A glutamate on one strand of the target sits between a lysine and a phenylalanine of the starting antibody, meeting a charge and an aromatic ring at once. The target is a MoaD/ThiS family protein from Actinomycetota, possibly a single domain of it.

Target sequence: MKVKLRNPDRLLEISGPRTVTALLNQLEVVSEGVLVIRDATLLTRDERLGPDDEIEIRPVLSGGSHPAGDGR

Starting antibody Fv: VH: EVQLVESGGGLVQPGGSLRLSCAASGFSVSSYAMHWVRQAPGKGLEWVAGIKISRGLRYYADSVKGRFTISADTSKNTAYLQMNSLRAEDTAVYYCARADFWKSHAFDYWGQGTLVTVSS VL: DIQMTQSPSSLSASVGDRVTITCRASQFVDSDYLAWYQQKPGKAPKLLIYGASNLESGVPSRFSGSGSGTDFTLTISSLQPEDFATYYCQQTKPYLPTFGQGTKVEIK

Predicted structure:
């Protein structure tokens, strides 16, 4: 499957994981902090993945825009 | 080298049918989403339909839903647009295009276009 | 549906001018899903920019893209005679991609 991560940007071709949970575990990504997207559709953790899937993983967090703005 | 070649355009009466073909070379249609985009004379680009054969997904613009069917044949490396119940407003040049996941689904290769004229 | 509205619809400029074309979305568009195309008369569109700011291979560096949210910009830093064309923005979400209406650039 093709996997595109943002922040930092990484482009990966991987195999093995069959669920969103397994994919995030393999990538050592904290699931609460990200959205997982296939074909512009949000996936749940239980969603099954196939070898031809095209997956985007991007941060949910407004941390870059939220840690306070400059005053926080 | 990547190439897309459309064919099957022509003159057809309102209510008629036509099938467009998009022959691909230099890549597999099973590895990319394939799209049809039309351009009426003197007008802008209008997306029509898309297919991602590896996912079994087909998408249509509301203006063609129920009348047009997108498909692909991986053994011929060809995408198709079956157009039924044609109307004068369907008159356009029809392009096929390839969407690239790494380019955030931008259409990086286009065919030359094939003209469809719907007229009495 | 996300509607894309371009400004201006047409413009005339001289060789060497800086040209700016804007594209406004009817709702939020992640900048990754924004592309720009060039179309010359009688030709298919050609990809210029993807992901709002990434230059497609073989595209001259005088072309640049920027923007986020609902407002996006294509800039030609020094207009050349070969840049006479119509330019389209597109939001690239795969299930319902939509194009702007186009901006015709004429060179004086």
């Amino acid at each position: 499957m093709k996997v595109k991560l943002r922040n930092p940007d990484r482009l990966l071709e991987i195999s093995g994981p069959r669920t969103v949970t397994a994919l995030l575990n393999q990538l050592e990504v904290v699931s609460e902090g990200v959205l997982v997207i296939r074909d512009a559709t949000l996936l749940t953790r239980d969603e099954r993945l196939g070898p031809d899937d095209e997956i985007e993983i991007r941060p949910v967090l407004s941390g870059g825009s939220h840690p306070a703005g400059d005053g926080r | 080298e990547v190439q897309l070649v459309e064919s099957g355009g022509g003159l057809v009466q309102p209510g008629g049918s036509l099938r467009l073909s998009c022959a691909a070379s230099g890549f597999s249609v099973s590895s990319y989403a394939m799209h049809w985009v039309r351009q009426a004379p003197g007008k802008g680009l209008e997306w029509v339909a898309g297919i991602k054969i590896s996912r079994g997904l087909r998408y249509y613009a509301d203006s063609v839903k129920g009348r047009f069917t997108i498909s692909a044949d991986t053994s011929k490396n060809t995408a198709y647009l079956q157009m039924n119940s044609l109307r004068a407003e369907d008159t356009a040049v029809y392009y096929c295009a390839r969407a690239d996941f790494w380019k955030s689904h931008a259409f990086d290769y286009w065919g030359q276009g094939t003209l469809v004229t719907v007229s009495s | 549906d996300i509607q894309m509205t371009q400004s201006p619809s047409s413009l005339s400029a001289s060789v060497g001018d800086r040209v700016t074309i804007t594209c406004r979305a009817s709702q939020f568009v992640d900048s990754d899903y924004l592309a720009w195309y060039q179309q010359k008369p009688g030709k298919a569109p050609k990809l210029l920019i993807y992901g709002a700011s990434n230059l497609e291979s073989g595209v001259p560096s005088r072309f640049s893209g920027s923007g986020s949210g609902t407002d996006f910009t294509l800039t030609i830093s020094s207009l050349q005679p070969e840049d006479f064309a119509t330019y389209y923005c597109q939001q690239t979400k795969p299930y319902l991609p939509t194009f702007g209406q186009g901006t015709k650039v004429e060179i004086k």

All structures and effects here are computed predictions about the interface, not measurements. Residues marked VH or VL are the antibody's, numbered sequentially along each chain; unmarked residues are the target's. Each mutant is compared with the baseline, the best design so far.

## Mutant 1: CDR-H3 aromatics

With VH F101W and VH W102F, the antibody is predicted to bind far worse. VH F101 normally lies across strand residues K2, K4, E54, I55 and E56, while VH W102 covers K2, V3 and L11. The mutant cannot be placed reliably. Tryptophan may be too bulky at VH 101, but the swaps are not tested separately.

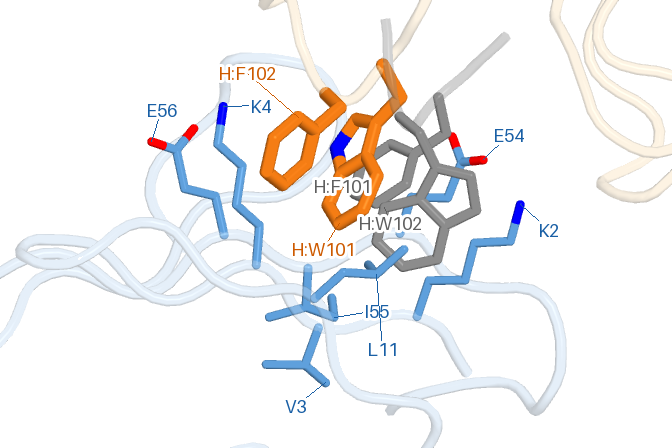
VH F101W and VH W102F near K2, K4, L11 and E54, with old side chains gray, new ones orange and target residues blue. These views use one predicted model apiece and draw its polar contacts as dashes; the description keeps to bonds found in a majority of the models.

## Mutant 2: CDR-H3 and CDR-L1

VH W102K plus VL D30Y has a strongly negative predicted effect. No dependable pose emerges. The first swap puts a positive charge where a ring lay against K2, and the second removes the acid that paired with R6 and R58. Either could be costly.

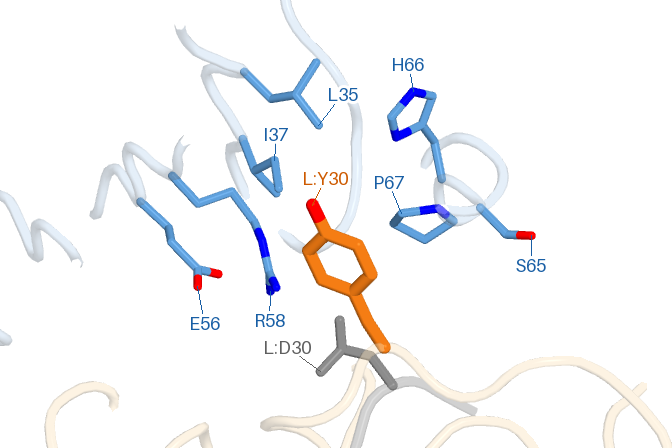
VL D30Y with nearby target residues, including E56 and R58.

## Mutant 3: CDR-H2

Swapping in VH R55V and VH L57P makes the modelled interface deteriorate. VH R55 forms salt bridges with D39 and D53, despite lying near the like-charged R38, and VH L57 rests against D39. Valine cannot pair with acids, and proline may distort the loop, though the mutant's position is too uncertain to tell.

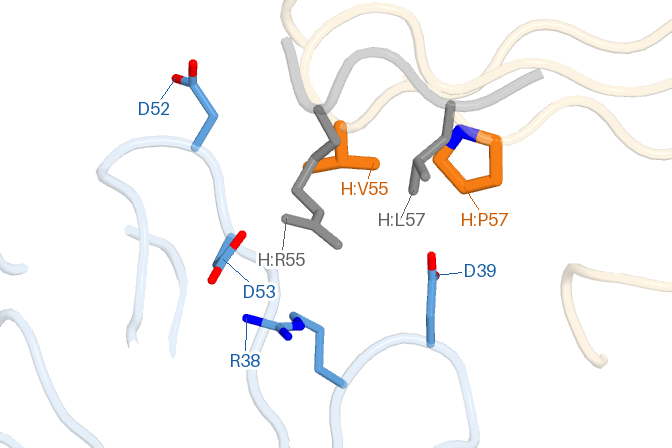
VH R55V and VH L57P beside R38, D39, D52 and D53.

## Mutant 4: CDR-H2 and CDR-H3

The pair VH K52H and VH F101R is predicted to bind much worse, and its pose is unresolved. Both original residues touch E54. Histidine, shorter and mostly neutral, is a poor substitute in the VH K52 salt bridge, while arginine brings positive charge toward K2 and K4.

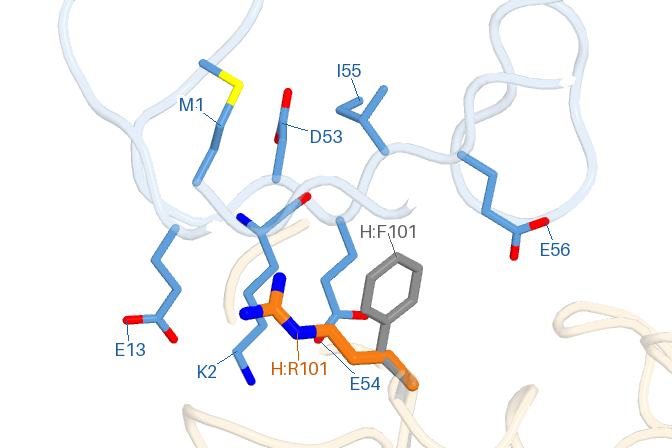
VH F101R, laid onto the earlier design's pose, near K2, E54, I55 and E56.

## Mutant 5: CDR-H3 and CDR-L3

Under VH F101M and VL P94A, the modelled interface deteriorates sharply. Again no convincing pose appears. Methionine is hydrophobic but lacks a flat face to lay across the strands, and alanine replaces a rigid proline that sat against D39.

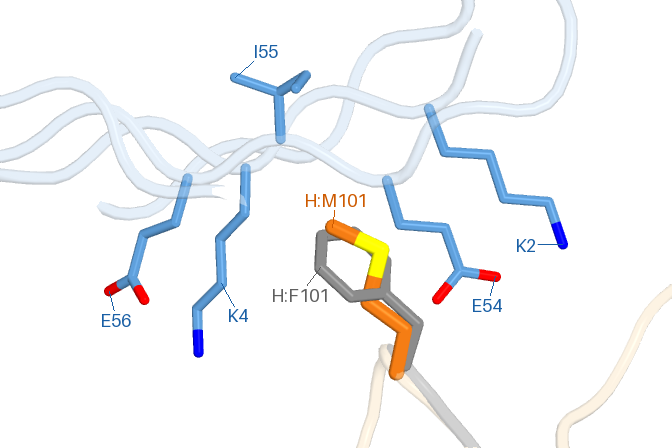
VH F101M with K2, K4, E54, I55 and E56.

## Mutant 6: CDR-H2 and CDR-L3

For VH R55G with VL Y95R, the predicted effect is negative. Glycine holds no lasting target contact, so the VH R55 salt bridges to D39 and D53 disappear. VL Y95 leaned on A40, whereas its replacement only grazes T41 and R72, which probably offers little compensation.

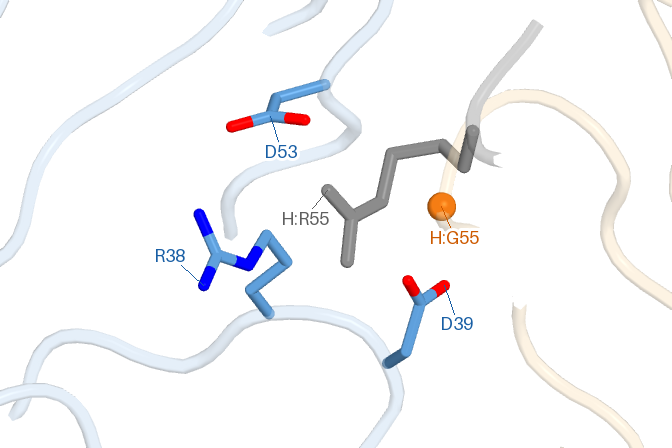
VH R55G near R38, D39 and D53.

## Mutant 7: CDR-H1 and CDR-L3

The mutant carrying VH Y32S and VL Y95M is predicted to bind better. VH 32 has no steady contact before or after, and the methionine merely brushes D39 and A40. Elsewhere, VL Y33 gains packing against R58. The swapped residues' own contacts do not explain the gain. Both swaps enter the baseline.

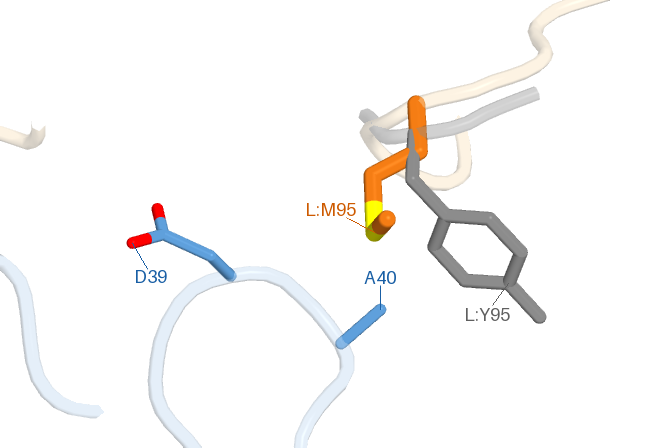
VL Y95M beside D39 and A40.

## Mutant 8: CDR-H2 and CDR-H3

Combining VH R55S and VH F101S gives a large negative predicted effect. The complex no longer settles into a trustworthy arrangement. Serine supplies neither the charge that paired with D39 nor the broad surface that covered the strands from K2 to E56.

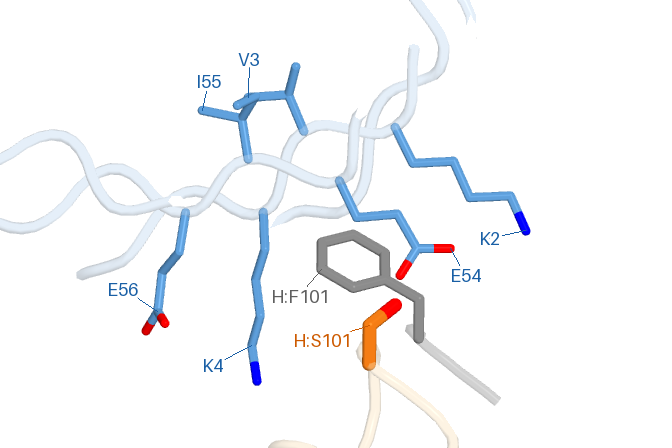
VH F101S with K2, K4, E54, I55 and E56.

## Mutant 9: CDR-H1 and CDR-H3

With VH A33F and VH W102F, the modelled interface improves. The new ring at VH 33 lightly touches D39 and E54, which alanine did not reach. VH F102 keeps the packing on K2, L11 and E13 that tryptophan has in this baseline.

VH S30 gains a hydrogen bond to D52, and VH K52 gains one to that residue's backbone. These may outweigh the lost salt bridges (VH K52 to D39, VL D30 to R6) and the lost hydrogen bond from VL Y33 to R58. Both swaps are kept. Since VH W102F is tolerated here, suspicion in the first mutant shifts toward VH F101W.

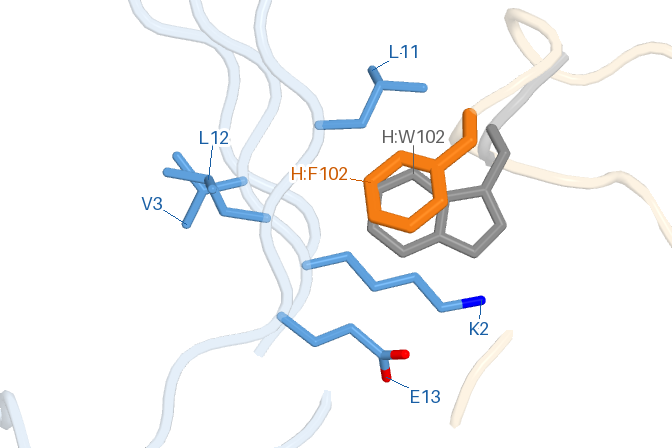
VH W102F near K2, L11 and E13.

## Mutant 10: CDR-H3 and CDR-L3

VH H105K together with VL P97A is predicted to bind worse. The histidine skimmed E54, but lysine makes no stable contact despite its complementary charge. VL 97 stays off the target either way, so any cost there may come through loop shape.

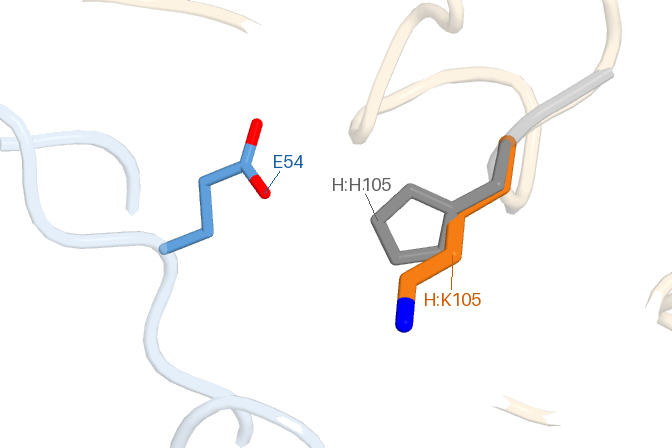
VH H105K and the target's E54.

## Mutant 11: CDR-H2 and CDR-H3

Introduce VH R55M and VH D100Y, and the modelled interface deteriorates severely. The pose becomes uncertain. Each swap removes a salt bridge partner: VH R55 paired with D39, and VH D100 with K2. Methionine keeps much of arginine's length but none of its charge.

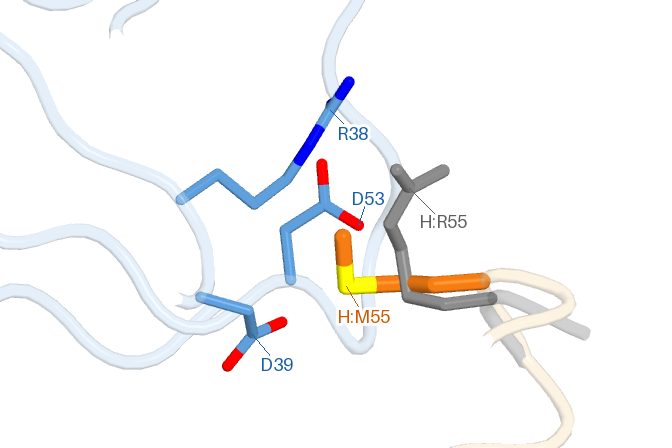
VH R55M near R38, D39 and D53.

## Mutant 12: CDR-H1 and CDR-H3

The predicted effect of VH S31Y with VH D100Y is negative. VH Y31 packs against D52, where serine made only glancing contact, and VH Y100 rests on K2 in place of a salt bridge. The hydrogen bonds from VH S30 and VH K52 to D52 vanish, as does VH K52's packing on E54. New salt bridges, VH K52 to D39 and VL D32 to K4, apparently fail to compensate. The milder loss than in the previous mutant suggests that VH R55M contributed there.

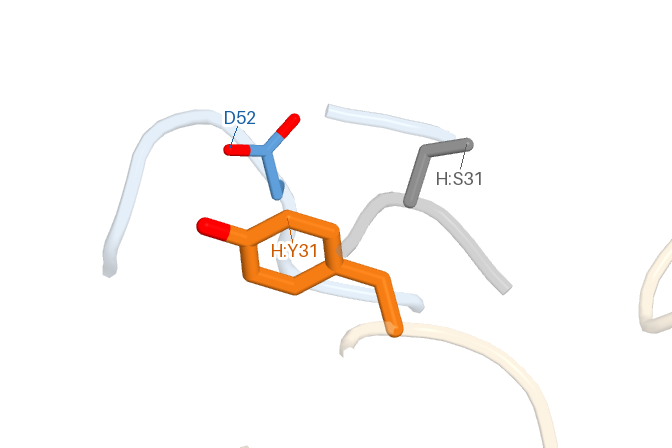
VH S31Y beside D52.

## Mutant 13: CDR-L1

VL Q27N and VL F28Y leave predicted binding essentially unchanged. Both swaps are conservative, and neither position engages the target consistently before or after. The baseline stays as it is.

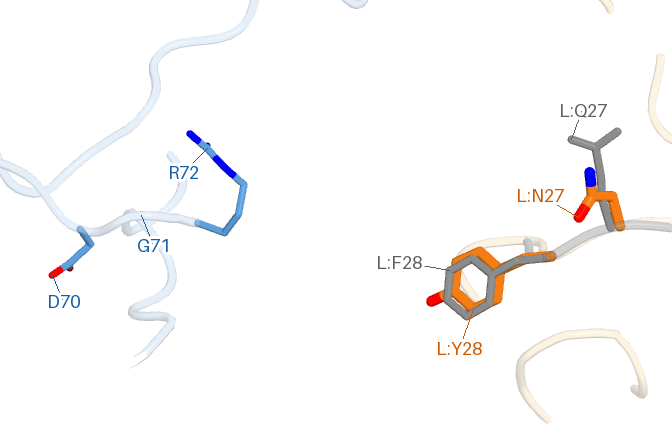
VL Q27N and VL F28Y with D70, G71 and R72.

## Mutant 14: CDR-H3 and CDR-L1

For VH S104G and VL Y33D, the predicted effect is positive. The serine's hydrogen bond to K4 gives way to a faint touch, and VL 33 loses its slight contact with E56. Meanwhile VH H105 gains a hydrogen bond to E54. Glycine may let CDR-H3 settle differently, but neither swap can be credited alone. Both join the baseline.

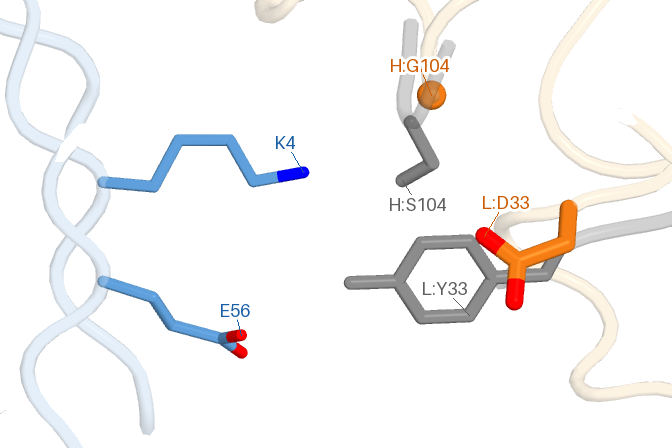
VH S104G and VL Y33D near K4 and E56.

## Mutant 15: CDR-H2

With VH I53P and VH R58I, the antibody is predicted to bind far worse. Neither position holds a target contact, old or new. Yet VH S30 and VH K52 lose their hydrogen bonds to D52, and VH K52 stops packing on E54. It gains salt bridges to D39 and E54, and VH S31 packs on D52, without rescuing the result. Proline may reshape the loop next to VH K52.

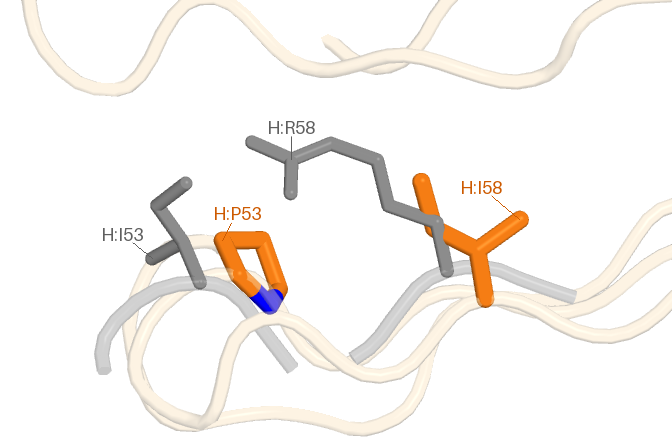
VH I53P and VH R58I, with no target residue close enough to draw.

## What the target favors

The best design is mutant 14, carrying VH Y32S, A33F, W102F and S104G with VL Y33D and Y95M. It is predicted to bind far better than the start, with moderate confidence in the modelled interface.

Final Fv: VH: EVQLVESGGGLVQPGGSLRLSCAASGFSVSSSFMHWVRQAPGKGLEWVAGIKISRGLRYYADSVKGRFTISADTSKNTAYLQMNSLRAEDTAVYYCARADFFKGHAFDYWGQGTLVTVSS VL: DIQMTQSPSSLSASVGDRVTITCRASQFVDSDDLAWYQQKPGKAPKLLIYGASNLESGVPSRFSGSGSGTDFTLTISSLQPEDFATYYCQQTKPMLPTFGQGTKVEIK

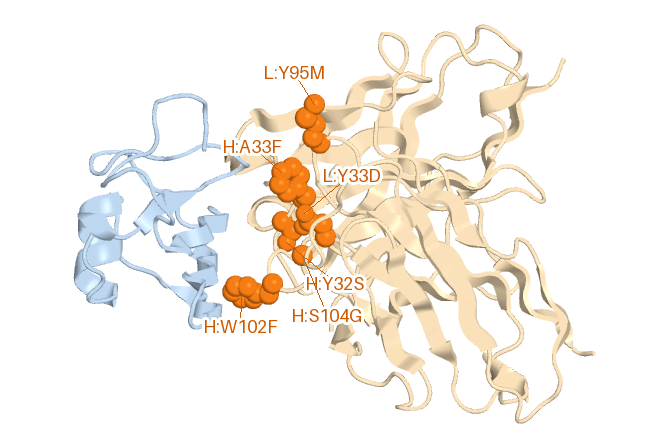
The final complex, with the target pale blue, the antibody pale orange and side chains that differ from the start as orange spheres.

The predictions favor aromatic rings over the target's strands. VH F101 covers K2, K4, E54 and I55 and makes a backbone hydrogen bond to K4, while VH F102 covers K2, K4, L11 and E13. Around them, the acids take hydrogen bond donors and positive charge: VH S30 and VH K52 at D52, VH H105 at E54, and VH R55 at D39, where VH L57 also packs. An acid at VL 32 pairs with R6.

The predictions argue against replacing VH F101 or VH R55, putting proline in CDR-H2, or trading the D52 hydrogen bonds for extra salt bridges. Because every mutant carries paired swaps, these preferences are inferences, best supported where a pattern recurs.